# Reading a minibinder's interface with EngB

An arginine, able to offer both a positive charge and a long side chain to pack against, stands out on a helix of the target, the probable GTP-binding protein EngB from Xanthomonas oryzae pv. oryzae.

Target sequence: MSLLIEQARYHLSAHNARQLPDDGGYEVAFAGRSNAGKSSALNALTRQNALARVSKTPGRTQQLVFFQIQPERYLVDLPGYGYAKVPQDLQAHWQAFIDRYFRTREALRGLVVVMDIRHPLKDYDLQMLGYAAERGLPAHGLLTKADKLGRGQQMQTLQKVKKEVTSRFGDSVTVQTYSGQSRQGVDELRGIVGGWLGLIAEPLAEH

Starting minibinder, 70 residues: SEELERRMAEFKNWLTEEANKLFPNAQDPDENDRMQSFLDQVHAAMASGDLGVPGLYDFARALAAEFRAQ

Structure prediction before any mutation:
């Protein structure tokens, strides 16, 4: 199961709804503020150190990047949010696209919200979790860069974040610590994402 | 066009595999820095618009050879 995610390959980038793949499949979206460690988390999840960096279109900051694991099974890298560099009207257009994506995309089966463990649950993180909650979509908080804190601080932060997400969103939001550097938490994330995607296992022991 | 998009996707997937081979220990910070430098240069060539897809392959292969020699 977890090894299937290592098959991820760049598929396409979508800048508008017409460019999205067929809506009959399964996909898991990854959201996170810039510098929250989303690219490192995706690279660790797929065991491909270059995948997220190579897949970005130079000069384009507002795009959904689709990685295909199996036919009609995707990881979706949402653009970082909270950018101040984008003109106001272009930012409004992008917000409307993201709102419609969450509201209408039937293939979307789960949301991972990537947060730096030192700065969890900022307004944009809560907005993304709110989109999932409104839709009845399962969500998973990923507290990245856990290696930057001692064990006690990690557990303290994890408990605080779990309490707050449960208070705001109930049991539909789960949370874990994560380190792309040490690979702490990768197997747990692979299990969640693989389950949401309905990945079809193949016999690996025979070859 | 759809054809150009498909050829660029093929190049991106080839480049990902090439980088994985060239930097097998990129979890190490020093090797990661070398990988990012390699990818930054390929991305600059992509962004310039001066090369077609075959030219990007040629550029990336030549750059990879330089990094192997280091």
């Amino acid at each position: 199961m977890s090894l299937l995610i290592e098959q991820a390959r760049y598929h396409l980038s979508a800048h508008n709804a017409r460019q999205l793949p067929d809506d009959g499949g399964y996909e898991v979206a990854f959201a996170g503020r810039s510098n929250a460690g989303k690219s490192s988390a995706l690279n660790a999840l797929t065991r491909q150190n270059a995948l997220a960096r190579v897949s970005k279109t130079p000069g384009r900051t507002q795009q959904l990047v689709f990685f295909q694991i199996q036919p009609e099974r995707y990881l979706v890298d949402l653009p970082g949010y909270g950018y101040a560099k984008v003109p106001q009207d272009l930012q409004a257009h992008w917000q409307a696209f993201i709102d419609r994506y969450f509201r209408t995309r039937e293939a979307l089966r789960g949301l991972v919200v990537v947060m730096d463990i030192r700065h969890p649950l900022k307004d944009y993180d809560l907005q993304m979790l709110g989109y999932a909650a409104e839709r009845g979509l399962p969500a998973h908080g990923l507290l990245t860069k856990a290696d930057k804190l001692g064990r006690g601080q990690q557990m303290q932060t994890l408990q605080k974040v779990k309490k707050e997400v449960t208070s705001r969103f109930g049991d539909s939001v789960t949370v874990q610590t994560y380190s792309g550097q040490s690979r702490q938490g990768v197997d747990e994330l692979r299990g969640i994402v693989g389950g949401w995607l309905g990945l079809i296992a193949e016999p690996l022991a025979e070859h | 066009s759809e054809e150009l998009e498909r050829r660029m996707a093929e190049f991106k997937n080839w480049l990902t595999e090439e980088a994985n081979k060239l930097f097998p220990n990129a979890q190490d910070p020093d090797e990661n820095d070398r990988m990012q430098s390699f990818l930054d240069q390929v991305h600059a060539a992509m962004a310039s618009g001066d090369l077609g897809v075959p030219g990007l392959y040629d550029f990336a292969r030549a750059l990879a050879a330089e990094f192997r020699a280091q």

All structures and binding outcomes here come from computation, and none has been tested at the bench.

That arginine, target R53, faces the binder's second helix, where D40 forms a salt bridge with it, H43 hydrogen-bonds to it and L39 rests against it. On the binder's first helix, N13 hydrogen-bonds to the backbone of Y10 in a target strand. Each variant is built on the best design so far, the incumbent, and compared with it.

## N13W + M35W + L39E

What happens when two tryptophans and an acid enter the interface?

Result: The variant underperforms badly in silico and is dropped. Originally, binder N13 holds the target strand, M35 meets target N49 and A50, and L39 covers target R53 and V54. The variant cannot be placed reliably, so crowding and a buried charge are only possible explanations.

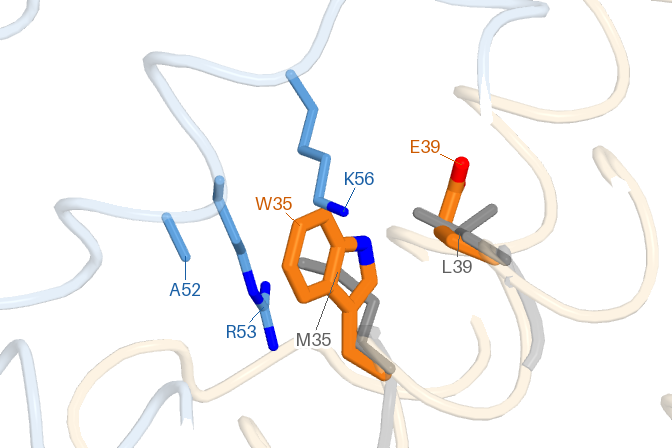
M35W and L39E near target A52, R53 and K56, with the old binder laid onto the new pose; old side chains are gray, new ones orange and target residues blue. In every panel, a dashed line is a polar contact in that particular model; the text counts only contacts that most of the models share.

## S1D + N32D + D40A

Does it matter which acid pairs with the arginine?

Result: The variant is about level by the score, and the starting design stays. Binder A40 gives up the salt bridge to target R53, while D32 forms one from a previously idle position. Position 1 makes no lasting contact. One bridge may replace the other, although contacts also shift elsewhere.

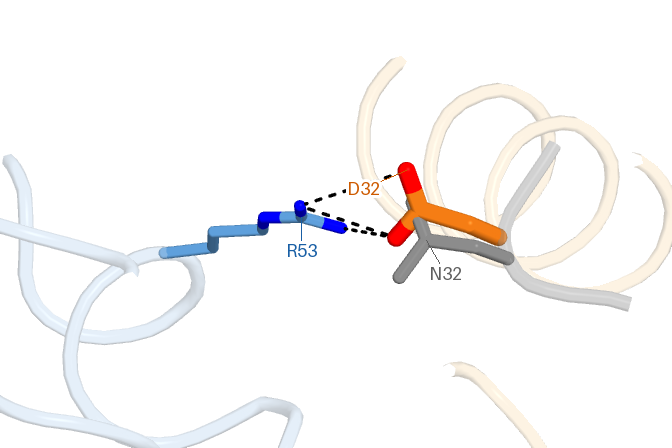
N32D with target R53.

## N20D

What does a negative charge do at this first-helix position?

Result: N20D is predicted to strengthen binding, and the variant becomes the incumbent. Binder N20 only grazes target Q48, N49 and A50, whereas D20 settles against Q48 and hydrogen-bonds to the backbone of N49. A carboxylate is a good acceptor for backbone NH groups, which plausibly suits this loop.

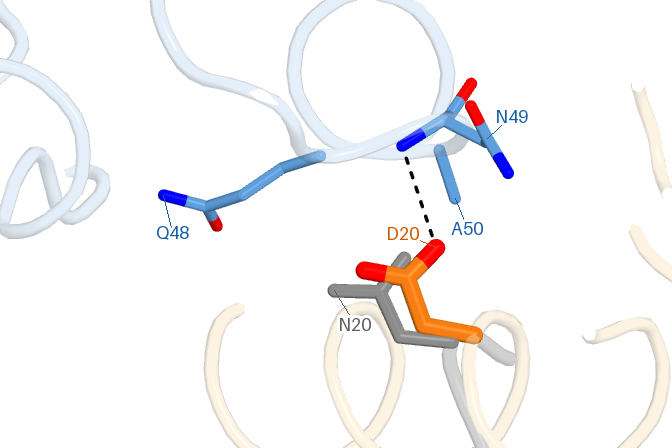
N20D with target Q48, N49 and A50.

## M35A

What follows from trimming a second-helix methionine to a methyl group?

Result: The variant is probably inferior by the score and is not kept. Binder M35 leans on target N49, but alanine has no stable partner. Binder H43 also loses its packing against target V54. That thinner packing may outweigh a new hydrogen bond from binder Q27 to the backbone of target Q181.

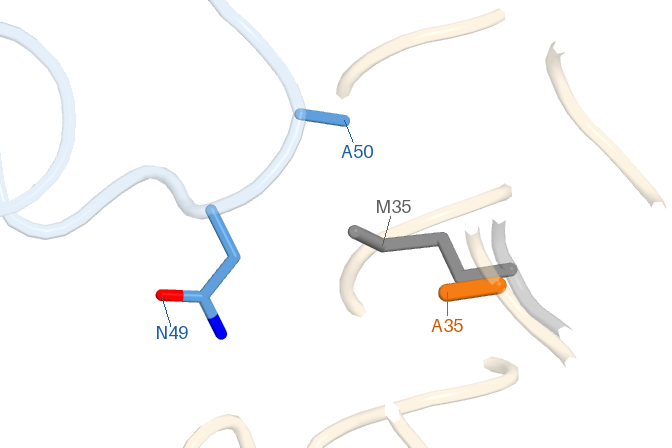
M35A with target N49 and A50.

## A9Y + N13F + H43V

How does the site respond to aromatics along its strand and a valine near its arginine?

Result: These mutations are expected to reduce affinity sharply, so the incumbent stands. Binder A9 and N13 previously touch target Y10, and H43 bonds to the backbone of target R53. No dependable arrangement emerges, but neither phenylalanine nor valine can supply side-chain hydrogen bonds, a plausible cost.

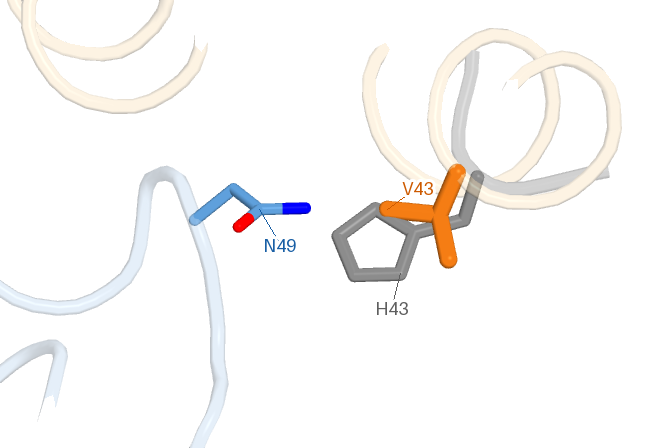
H43V with target N49, the old binder overlaid on the new pose.

## T16Q + L39F + H43W

What if the side chains facing the target's helical residues grow?

Result: The combination is predicted to impair binding severely and is discarded. In the incumbent, T16 fits against target A50 and L51, while L39 and H43 meet target R53 and V54. Larger replacements may not fit, though the new placement is too uncertain to show this.

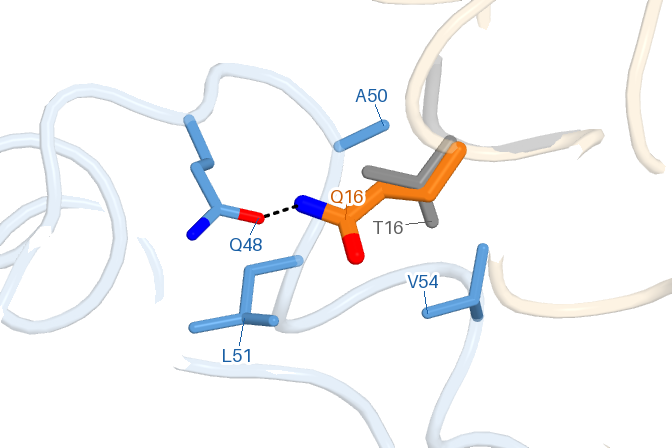
T16Q with target Q48, A50, L51 and V54.

## D20T + D40Q + H43Y

What comes of exchanging two acids and a histidine for neutral polar residues?

Result: The variant is far inferior by the score, leaving the incumbent in place. Binder T20 lets go of target Q48 and N49. Binder Q40 touches target R53 without a salt bridge, and Y43 keeps only target P58, losing the backbone hydrogen bond. Binder K12 gains a bond to the backbone of target K56, apparently too little compensation. No single mutation can take the blame.

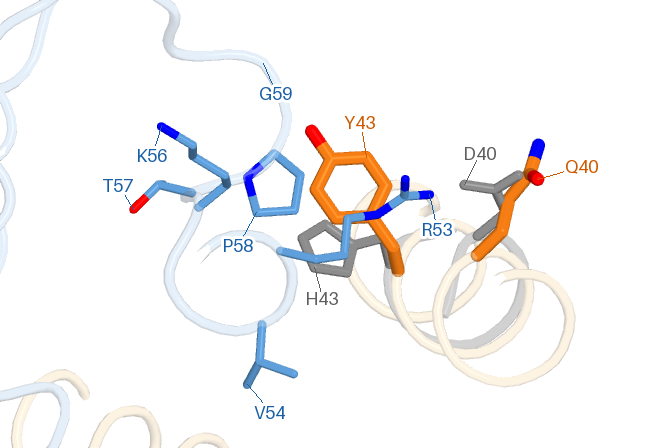
H43Y and D40Q with target R53, V54, K56 and P58.

## T16M + D20T + H43E

How does an acid at position 43 fare alongside methionine and threonine on the first helix?

Result: This set greatly underperforms in silico and is set aside. It alters binder T16, which packs against target A50 and L51, and replaces the residues bonding to the backbones of target N49 and R53. Losing those bonds could matter, but there is no trustworthy pose to inspect.

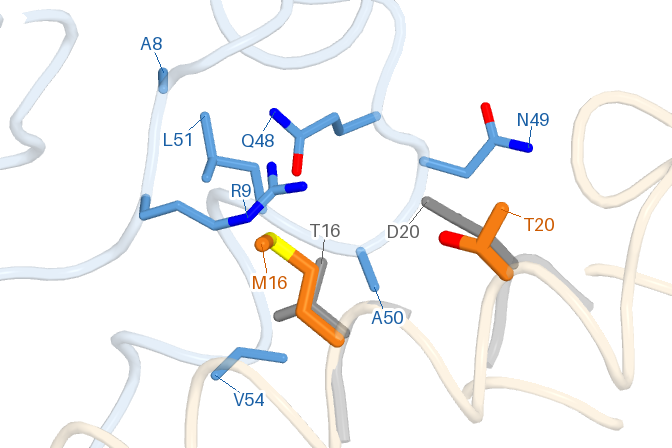
T16M and D20T with target residues including Q48, N49, A50 and L51.

## N13W

What does tryptophan at position 13 do alone?

Result: N13W is predicted to weaken binding drastically and is rejected. Binder N13 lies against target R9 and Y10 and bonds to the Y10 backbone; with tryptophan, the binder finds no convincing position. The strand seems to need a compact polar partner. This mutation could suffice to explain the first variant, without clearing its companions there.

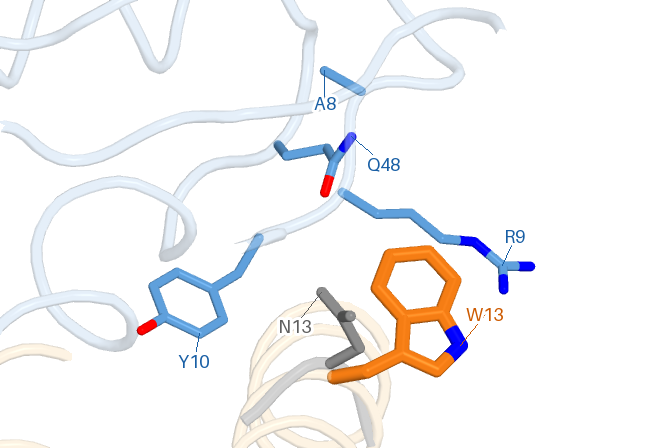
N13W with target A8, R9, Y10 and Q48.

## N32G + H43Q + F67W

What about glutamine at position 43, with two mutations outside the contact surface?

Result: The variant outperforms the incumbent in silico and replaces it, carrying N20D along. Where binder H43 bonds to the backbone of target R53, Q43 bonds to the backbones of both R53 and V54, still packing against R53 and P58. Binder M35 also regains target A50. A flexible amide that both donates and accepts is an attractive explanation, but G32 and W67, despite having no steady contact, may contribute indirectly.

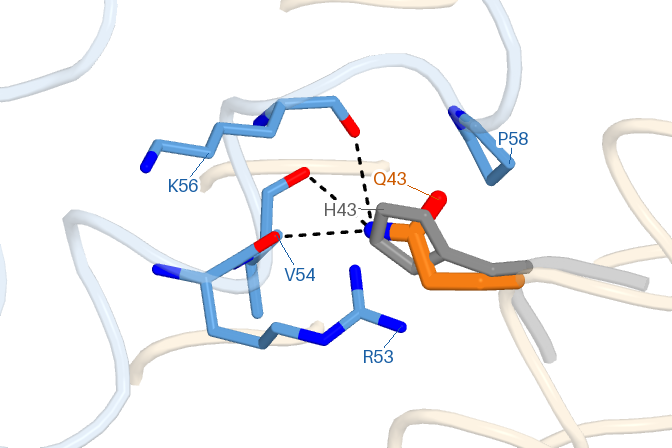
H43Q with target R53, V54, K56 and P58.

## N13S + A19W + D20S

How do two serines and a tryptophan suit the first helix?

Result: They are expected to reduce affinity greatly and are not retained. In the incumbent, N13 bonds to the backbone of target Y10, D20 bonds to those of target N49 and A50, and A19 just brushes A50. Serine may be too short and tryptophan too large, though the variant's contacts remain unresolved.

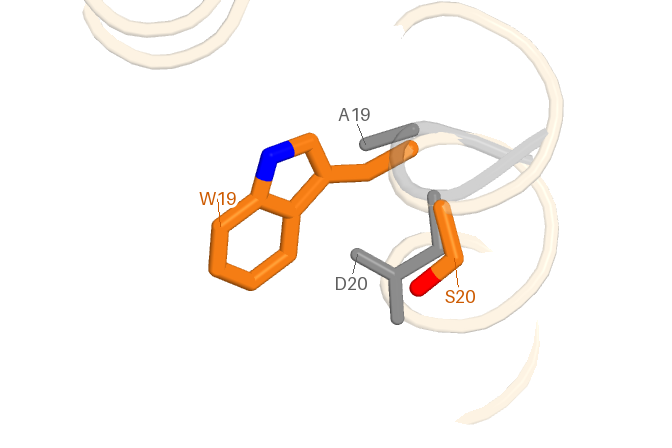
D20S and A19W, with the old binder overlaid on the new pose and no target residue near enough to draw.

## K12V + Q27L + L39F

What does a more hydrophobic face bring?

Result: The variant is predicted to impair binding heavily, and the incumbent holds. Beforehand, binder K12 packs against target Y10 and V54, Q27 hydrogen-bonds to target N49, and L39 nestles among target A50, R53 and V54. No credible docking follows. Valine lacks lysine's reach, leucine lacks the amide and phenylalanine adds bulk, and any of these might be responsible.

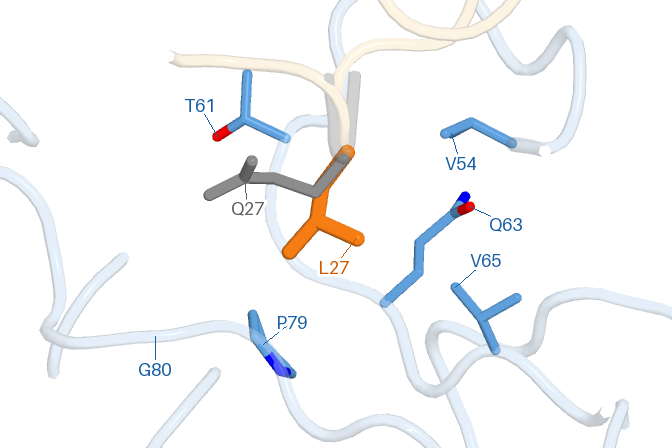
Q27L with target residues including V54, T61, Q63 and V65, the old binder superimposed on the new pose.

## N13D + M35I + Q43I

Suppose the first helix gains an aspartate and the second gains two isoleucines: what then?

Result: By the score, the variant is much inferior and goes no further. Isoleucine cannot reproduce the bonds from binder Q43 to the backbones of target R53 and V54, and it reshapes the side chain facing target N49 and A50. Aspartate lacks the donor that binder N13 may offer target Y10. Without a reliable pose, these remain inferences.

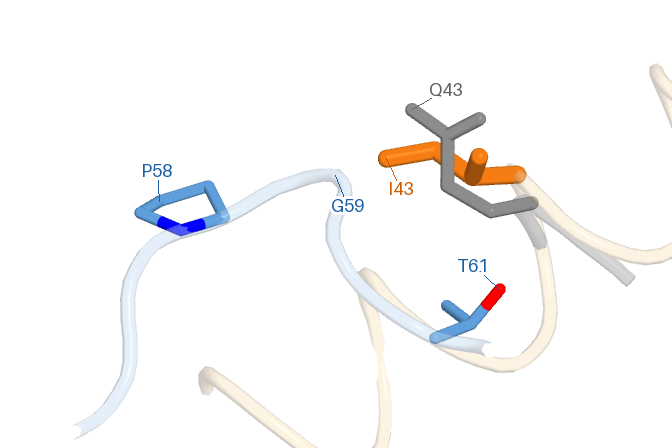
Q43I with target P58, G59 and T61, the old binder superimposed on the new pose.

## D33E + D50K + A64L

Do mutations outside the contact surface register?

Result: Together they are predicted to improve binding slightly, and they are kept. None of these binder positions steadily touches the target before or after, so the contacts do not explain the gain.

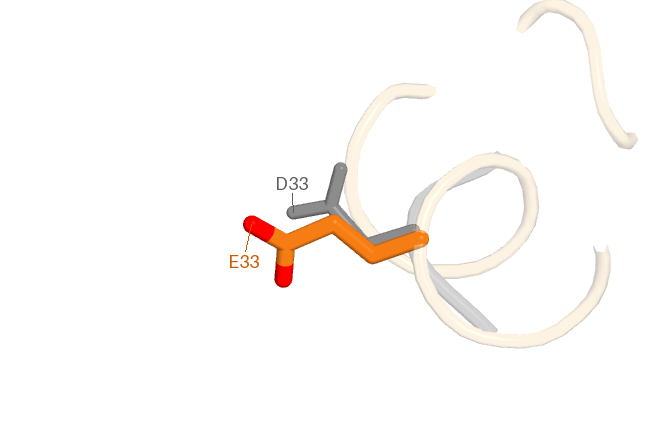
D33E, with no target residue close enough to show.

## What EngB wants from a binder

The overall best design carries N20D + N32G + D33E + H43Q + D50K + A64L + F67W. It far outperforms the start in silico, with moderate confidence in the predicted interface.

Final sequence: SEELERRMAEFKNWLTEEADKLFPNAQDPDEGERMQSFLDQVQAAMASGKLGVPGLYDFARALLAEWRAQ

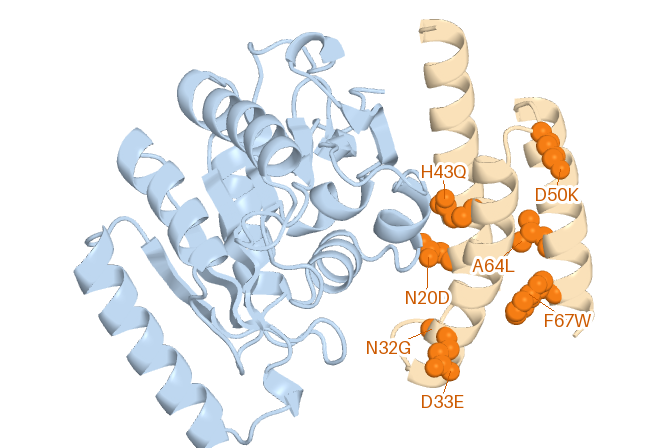
The final complex, with the target pale blue, the binder pale orange and side chains that differ from the start as orange spheres.

The predictions favor polar side chains that reach the target's backbone: asparagine at binder position 13 for target Y10, aspartate at 20 for target N49 and A50, and glutamine at 43 for target R53 and V54. Single mutations support the first two, while the third is supported only in combination. An acid pairs with target R53 from binder position 40, and position 32 may serve instead.

Around these, the modelled interface favors the nonaromatic packing of binder K12, T16, M35 and L39 against target Y10 and the stretch from N49 to V54. The predictions argue against tryptophan at 13 and probably against alanine at 35. On the weaker evidence of combined mutations, they also discourage phenylalanine or glutamate at 39, short alcohols at 20, and aromatic, branched or acidic residues at 43.